Designing a minibinder against phosphatidylethanolamine-binding protein

Target, phosphatidylethanolamine-binding protein: MALRITSPDFSDGEVIPKKFTCDAQDVSPKLEWKGPPANTESFALIMDDPDAPGGTWVHWVLYDVPADGRELPEKLPSQEQLASGSRQGRNDFGKIGYGGPCPPPGKPHRYFFKLYALDTKLNLKPGVTKADLERTMKSHIVAQAELVGKYGR

Starting binder: NRLRREDFSYEKFSPEKRKAYDELMREFEKVRGSENYYEELLRIHRRMAREYREKGKARLALSVLELVQRRDKEQDVAQATVKVKRELEAEL

The two are predicted to dock like this:
Amino acid sequence: MALRITSPDFSDGEVIPKKFTCDAQDVSPKLEWKGPPANTESFALIMDDPDAPGGTWVHWVLYDVPADGRELPEKLPSQEQLASGSRQGRNDFGKIGYGGPCPPPGKPHRYFFKLYALDTKLNLKPGVTKADLERTMKSHIVAQAELVGKYGR
Amino acid sequence: NRLRREDFSYEKFSPEKRKAYDELMREFEKVRGSENYYEELLRIHRRMAREYREKGKARLALSVLELVQRRDKEQDVAQATVKVKRELEAEL
């Protein structure tokens, strides 16, 4: 199987539990992946919502996840530099790390957890945005996968 | 929880900042659920920013927008807040 990302907490296309949203603890979900290319040197992850009315809203930016990594534990701390060596960027709420689904009442929004296998470590300073990450990683992507969750209030 | 601790910090703001913030929250609630919710949020934010800028208090308006950004996790409010904050910063 090619690169694939999953969560034990929700299936692709299904509802994200309240635990991981503004309606409860607002902590990051556990994520797991399999099948990265052999030339993978790091991973990046971007979580965003394309259904936001003012354009795609970025909820989470991670990079320099170690090449031997196969999971992110639940409730990652809101820190620029993690003990694993991973780094977190600034989301569109203006904060470091994960910001959970919090759509207005109405139609559920789709939240895309996009995983990228990269052929290099990026060594970007902590706190970069999605735009900074995408620009830097563009020529280094050797595989990508996505997990989609839905949430409505 | 942590939102209630943020409420304690709110009480230490100037009376004018608290009043401006509370008025925004009331206005947001009036339009919540409308078909044009995001556009209404933009209008509400822009009116506050313009009124304070015309009074020579653009820095107060920025401070209120920063407070909304920190306390309100709803995506549409956050998106409108960031957009108007950038608009006001560009005018300064």

Every structure and binding outcome here is a computed prediction, with nothing measured.

1. Would Q69P/Q79W be considered an affinity-maturing change to the binder? Prediction: No, it sharply erodes predicted affinity. In the starting binder, Q69 on helix 3 hydrogen-bonds to the backbone of target F93. Q79 on helix 4 bonds to the backbone of target G54 and G55 and rests against W57. The mutant cannot be placed reliably. Proline may distort the helix and tryptophan may crowd the glycine loop, but their effects are not separated here. The start remains the working design.

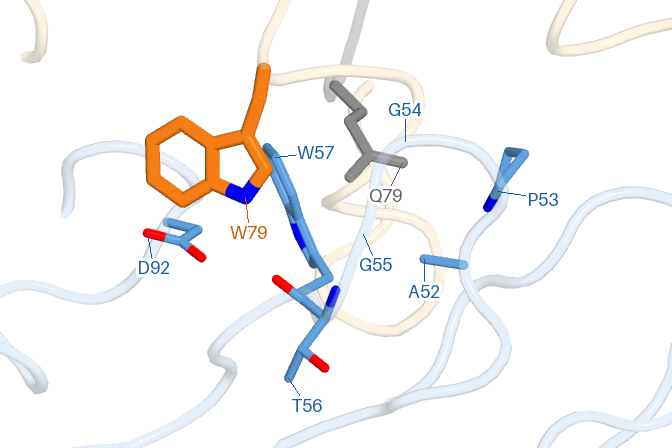
Q79W, laid onto the earlier pose near target G54, G55 and W57, with the old side chain gray, the new one orange and target residues blue. Dashes in these pictures mark polar contacts in a single prediction; the text follows the consensus of the predictions, so the two can differ.

2. Suppose Q75E were introduced into the binder. What would happen to its binding? Prediction: It would likely improve. On helix 4, Q75 hydrogen-bonds to target D49, H59, Y111 and the C102 backbone. Glutamate has nearly the same shape and keeps these bonds except the one to D49, which now faces a like charge. The pocket may suit a carboxylate well enough, through H59 and Y111, to outweigh that repulsion. This mutant becomes the working design.

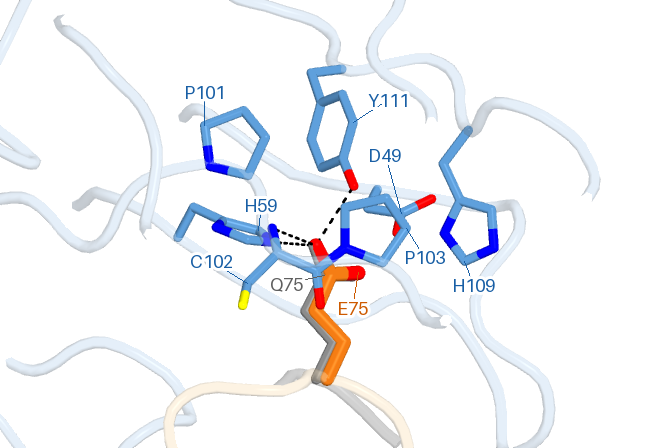
Q75E among target D49, H59, C102 and Y111.

3. Is D76Y worth making in the binder? Prediction: Probably not; binding is predicted to fall. D76 on helix 4 lies against target P53 and P104, and tyrosine keeps both while reaching H109. Binder Q69 and Q79 gain some packing, but Y38 loses its packing on target G54, as does E75 on target W57. Fitting the ring may cost more than it returns, and the mutation is set aside.

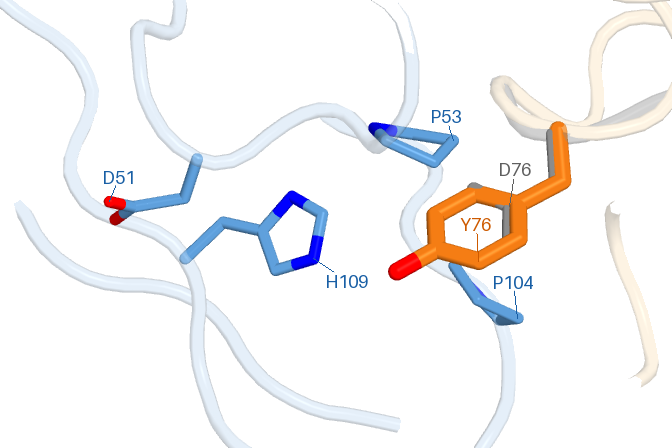
D76Y beside target P53, P104 and H109.

4. Does the R32Y mutant gain or lose affinity compared with the working design? Prediction: It loses a great deal of computed affinity. R32, in a binder loop, only grazes target P105, yet with tyrosine there no dependable complex emerges. So slight a contact does not explain the drop. The working design is unchanged.

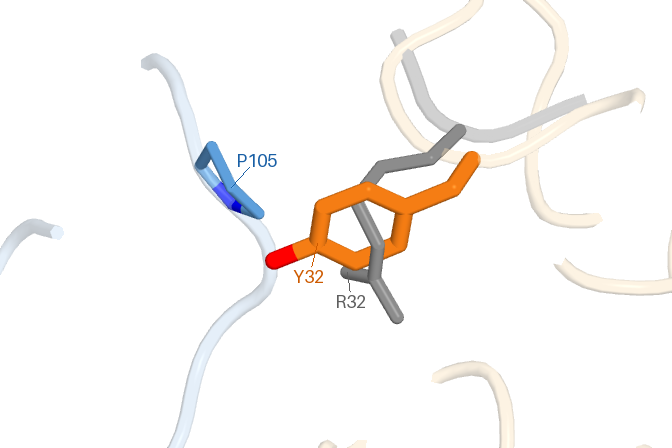
R32Y, laid onto the earlier pose near target P105.

5. Is Q69E/K73D likely to improve, impair or maintain binding? Prediction: It likely impairs binding severely. K73, in the binder loop before helix 4, touches target C22 and forms a salt bridge with D26. Aspartate finds target K95 and F93 instead, but puts a negative charge beside D26. Binder E69 also loses the backbone bond to target F93. Either the charge reversal or the lost bond could contribute, and neither mutation is kept.

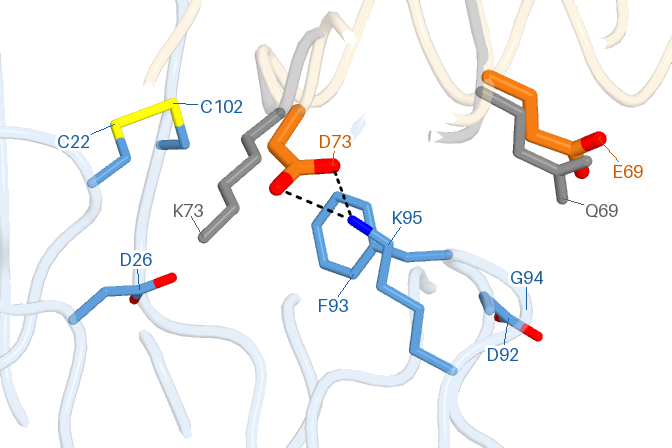
Q69E/K73D near target C22, D26, F93 and K95.

6. Would R32S/E75Y hurt how this binder sticks to the target? Prediction: Yes, it is predicted to hurt badly. Binder R32 hardly meets target P105, whereas E75 is hydrogen-bonded to target H59, Y111 and C102. The mutant has no convincing bound arrangement. Tyrosine may be too large for that pocket, although the serine could share the blame. Both are discarded.

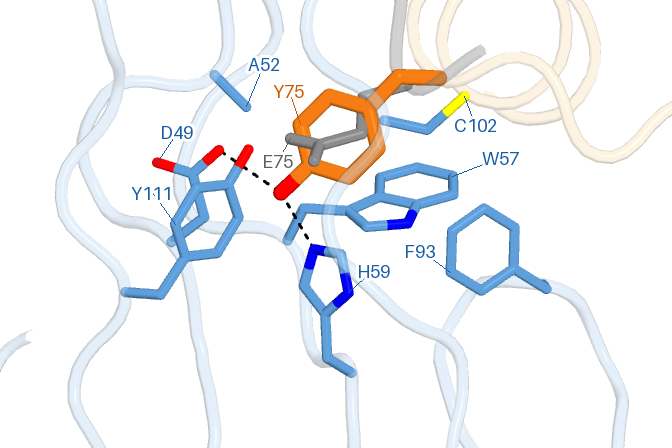
E75Y with target D49, W57, H59 and Y111.

7. Would E75M count as an affinity-maturing change? Prediction: No, modelled affinity falls steeply. Methionine is flexible and fairly close to glutamate in size, but cannot reproduce its hydrogen bonds to target H59, Y111 and C102, and the binder's placement becomes uncertain. This suggests that the pocket needs polar partners as well as filling. E75 stays.

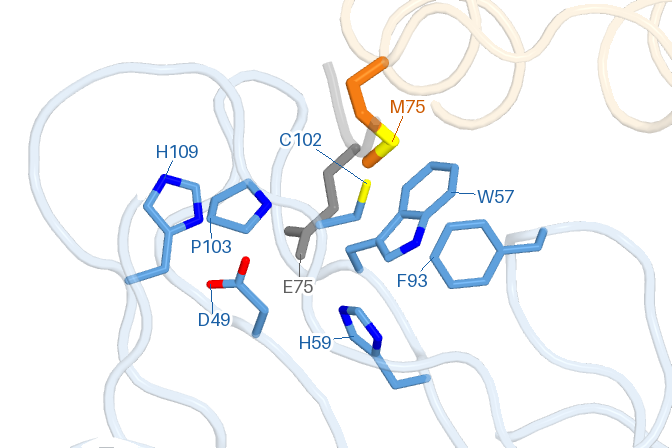
E75M with target D49, W57, H59 and C102.

8. Suppose D76Y/T81A were introduced. What would happen to binding? Prediction: It would likely improve. Binder Y76 keeps aspartate's contacts with target P53 and P104, and now both touches and hydrogen-bonds to H109. Binder Q69 gains a bond to the target D92 backbone, though K73 loses its salt bridge and R70 nears the like charge of target R90. Position 81 on helix 4 has no lasting target contact as either residue. Since D76Y alone fares worse, alanine may help indirectly, perhaps by changing how the helix settles. Both mutations join the working design.

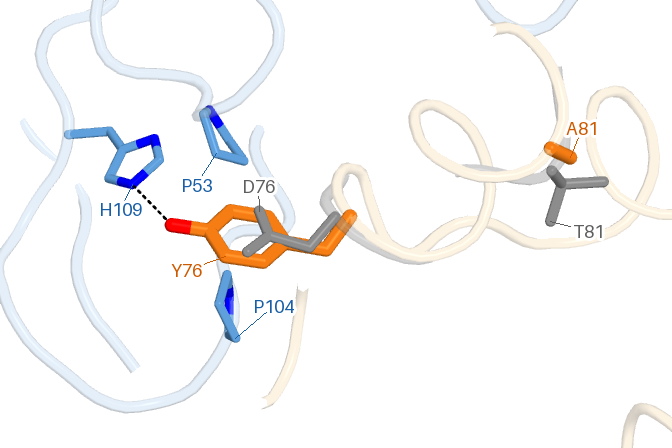
D76Y/T81A with target P53, P104 and H109.

9. What about E74I for the binder: is it worth it? Prediction: Probably not; a large fall in binding is predicted. Binder E74 only brushes target F93, C102, P104 and R153, and the isoleucine mutant cannot be positioned with confidence. Those light contacts explain little, but a branched, nonpolar side chain might disturb the loop leading into binder E75. E74 is retained.

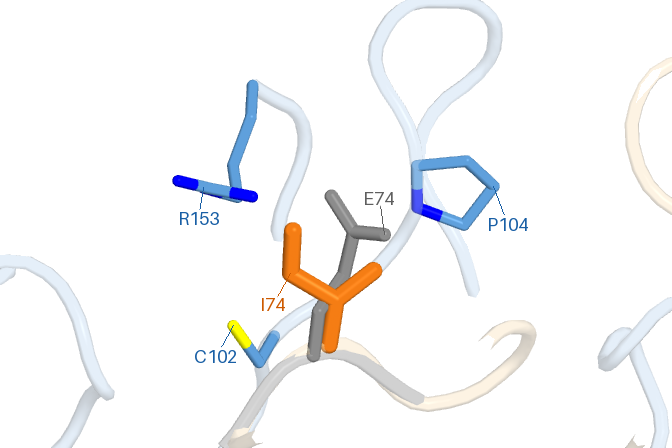
E74I near target C102, P104 and R153.

10. Does R32Y gain or lose affinity compared with the present working design? Prediction: It gains computed affinity. Binder R32 now has no persistent target contact, while tyrosine lies against target P105, a common pairing of an aromatic ring with proline. The same mutation does very poorly in mutant 4, before D76Y/T81A, so its value appears to depend on the rest of the binder. Y32 is carried forward.

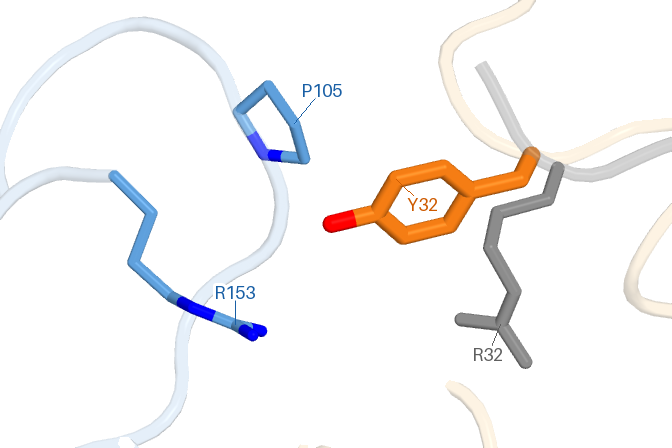
R32Y near target P105 and R153.

11. Should Y38M improve, impair or maintain binding? Prediction: It likely impairs binding greatly. Y38 on binder helix 2 rests on target P53, and with methionine no trustworthy pose is found. A flat, rigid ring may cover the proline in a way that a flexible chain cannot. The working design keeps Y38.

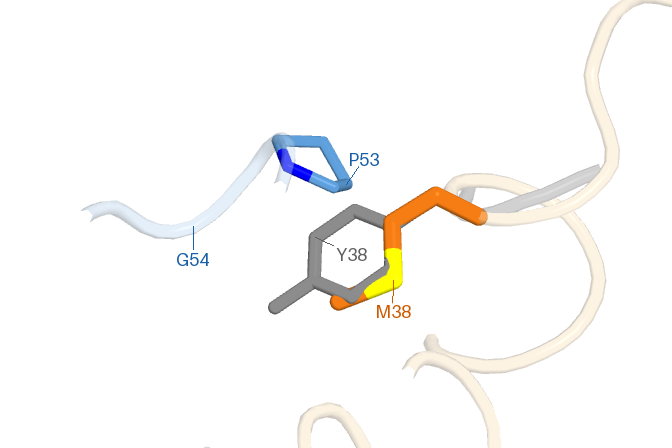
Y38M beside target P53 and G54.

12. Would L60F/D72F hurt how the binder sticks? Prediction: No, it is actually expected to help. Position 60 on helix 3 makes no steady target contact, and loop position 72 only skims target F93, both before and after. The new contacts appear at binder R4, which packs against target C22, bonds to its backbone and forms a salt bridge with D23. The effect seems indirect and cannot be assigned to either phenylalanine. Both enter the working design.

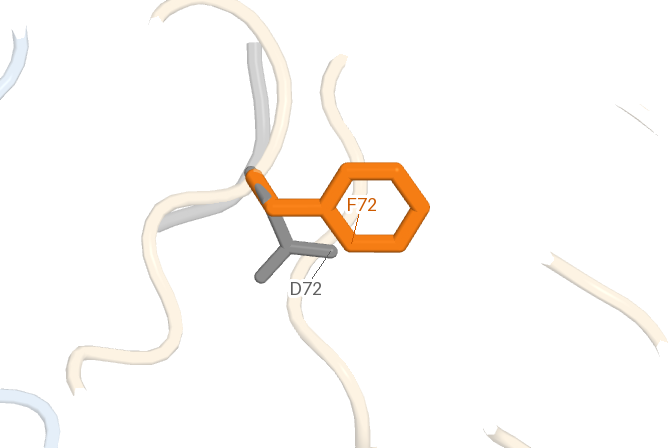
D72F, with no target residue close enough to be drawn.

13. Would F72Q/E74N be considered affinity-maturing? Prediction: No, it erodes predicted affinity heavily. Binder position 72 still just grazes target F93, but N74 gives up glutamate's packing on target P104, and binder R4 loses its hold on target C22 and D23. This loop may help to position the binder's N-terminal segment, though the two mutations' roles are unresolved. Neither is adopted.

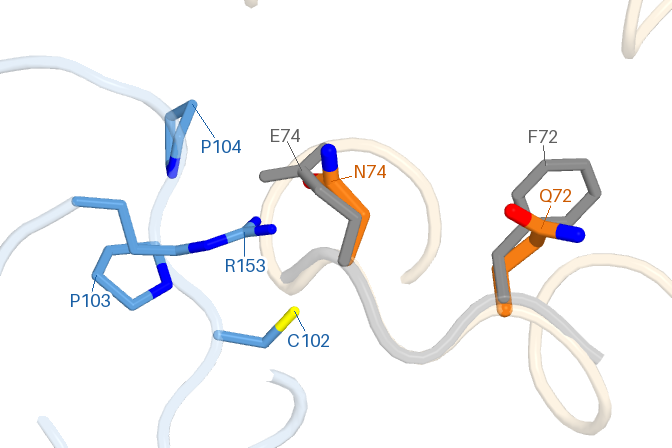
F72Q/E74N near target C102, P104 and R153.

14. Suppose the binder carried R70W/E75H. What would happen to its binding? Prediction: It would probably weaken a great deal. R70 on helix 3 hydrogen-bonds with target G94 and K95 despite the nearby positive charge of R90, while binder E75 bonds to target Y111 and C102. The mutant has no reliable docking position. Histidine may fit the pocket poorly, and tryptophan may forfeit arginine's bond to the target G94 backbone. The pair is dropped.

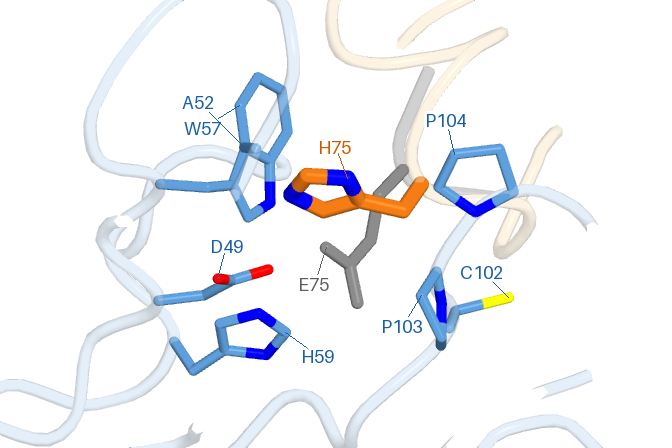
E75H among target D49, W57, H59 and C102.

15. Is Q79W worth making on its own? Prediction: Probably not; binding is predicted to fall sharply. Binder Q79 bonds to the backbone of target G54 and G55, and tryptophan again leaves the complex ill-defined, this time without the proline of mutant 1. The exposed glycine backbone seems to prefer a slim amide to a bulky ring. Q79 remains.

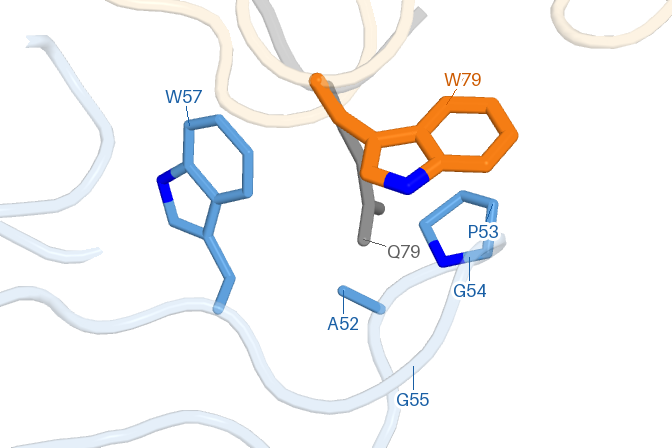
Q79W beside target G54, G55 and W57.

16. Does the K73P/Y76D mutant gain or lose affinity against the working design? Prediction: It suffers a large loss of modelled affinity. Binder K73, which pairs with target D26 again in the working design, and Y76, which meets target P53, P104 and H109, give way to residues with no stable target contact. The binder shifts, and its R4 stops packing on target C22. Removing supports on both sides of binder E75 plausibly unseats it. The working design stands.

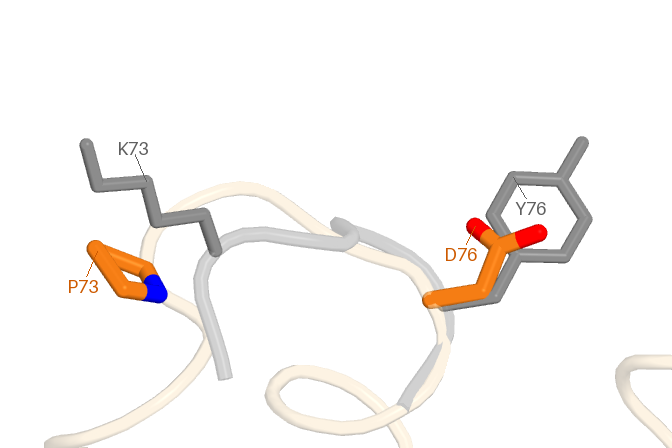
K73P/Y76D, with the old binder laid onto the new pose and no target residue near enough to draw.

17. Is Y32R/Y76D expected to improve, impair or maintain binding? Prediction: It likely impairs binding. Restoring these starting residues removes the contact with target P105 at position 32, and those with target P53 and H109 at position 76, which keeps only P104. A new salt bridge from binder E74 to target R153 apparently fails to compensate. Both tyrosines are kept.

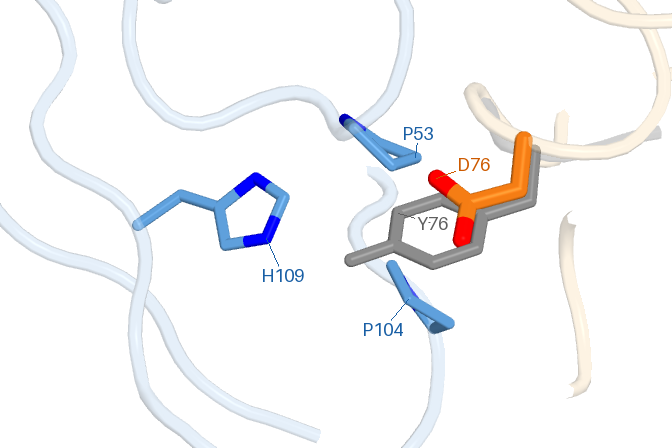
Y76D beside target P53, P104 and H109.

The best design overall is mutant 12, which carries R32Y/L60F/D72F/Q75E/D76Y/T81A. It has a confidently modelled interface and is predicted to bind far better than the start.

Final binder: NRLRREDFSYEKFSPEKRKAYDELMREFEKVYGSENYYEELLRIHRRMAREYREKGKARFALSVLELVQRRFKEEYVAQAAVKVKRELEAEL

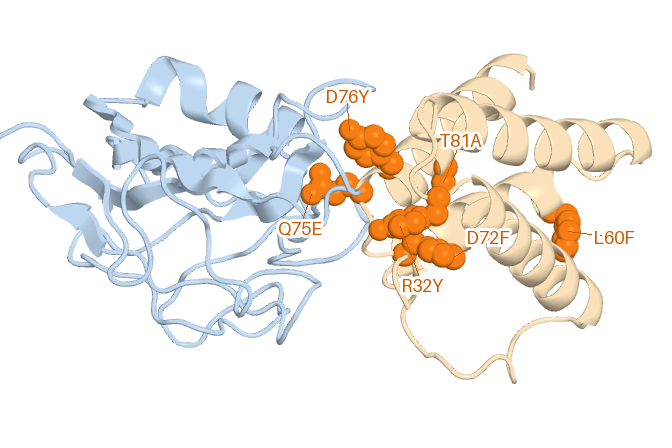
The whole final complex, with the target pale blue, the binder pale orange and side chains that differ from the start as orange spheres.

What does this target want from a binder? The predictions favor glutamate at binder position 75, hydrogen-bonded in the pocket lined by target H59, Y111 and C102, with glutamine second among the residues tried. Around it, they favor tyrosines against the target's prolines: binder Y38 on P53, Y76 on P53 and P104, and Y32 on P105. Context matters, since Y76 helps only alongside T81A, and Y32 only once that pair is present.

The favored polar contacts are binder Q79 with the target G54 and G55 backbone, binder Q69 and R70 with the target loop from D92 to K95, and the positive binder residues K73 and R4 with target D26 and D23. Of these, only Q79 is tested alone. The predictions also favor keeping binder E74 and the F60/F72 pair.

They disfavor methionine at binder position 75 or 38, isoleucine at 74 and tryptophan at 79. Aromatic rings at 75, proline at 69 or 73, and a negative charge facing target D26 also look best avoided, although that evidence comes only from paired mutations.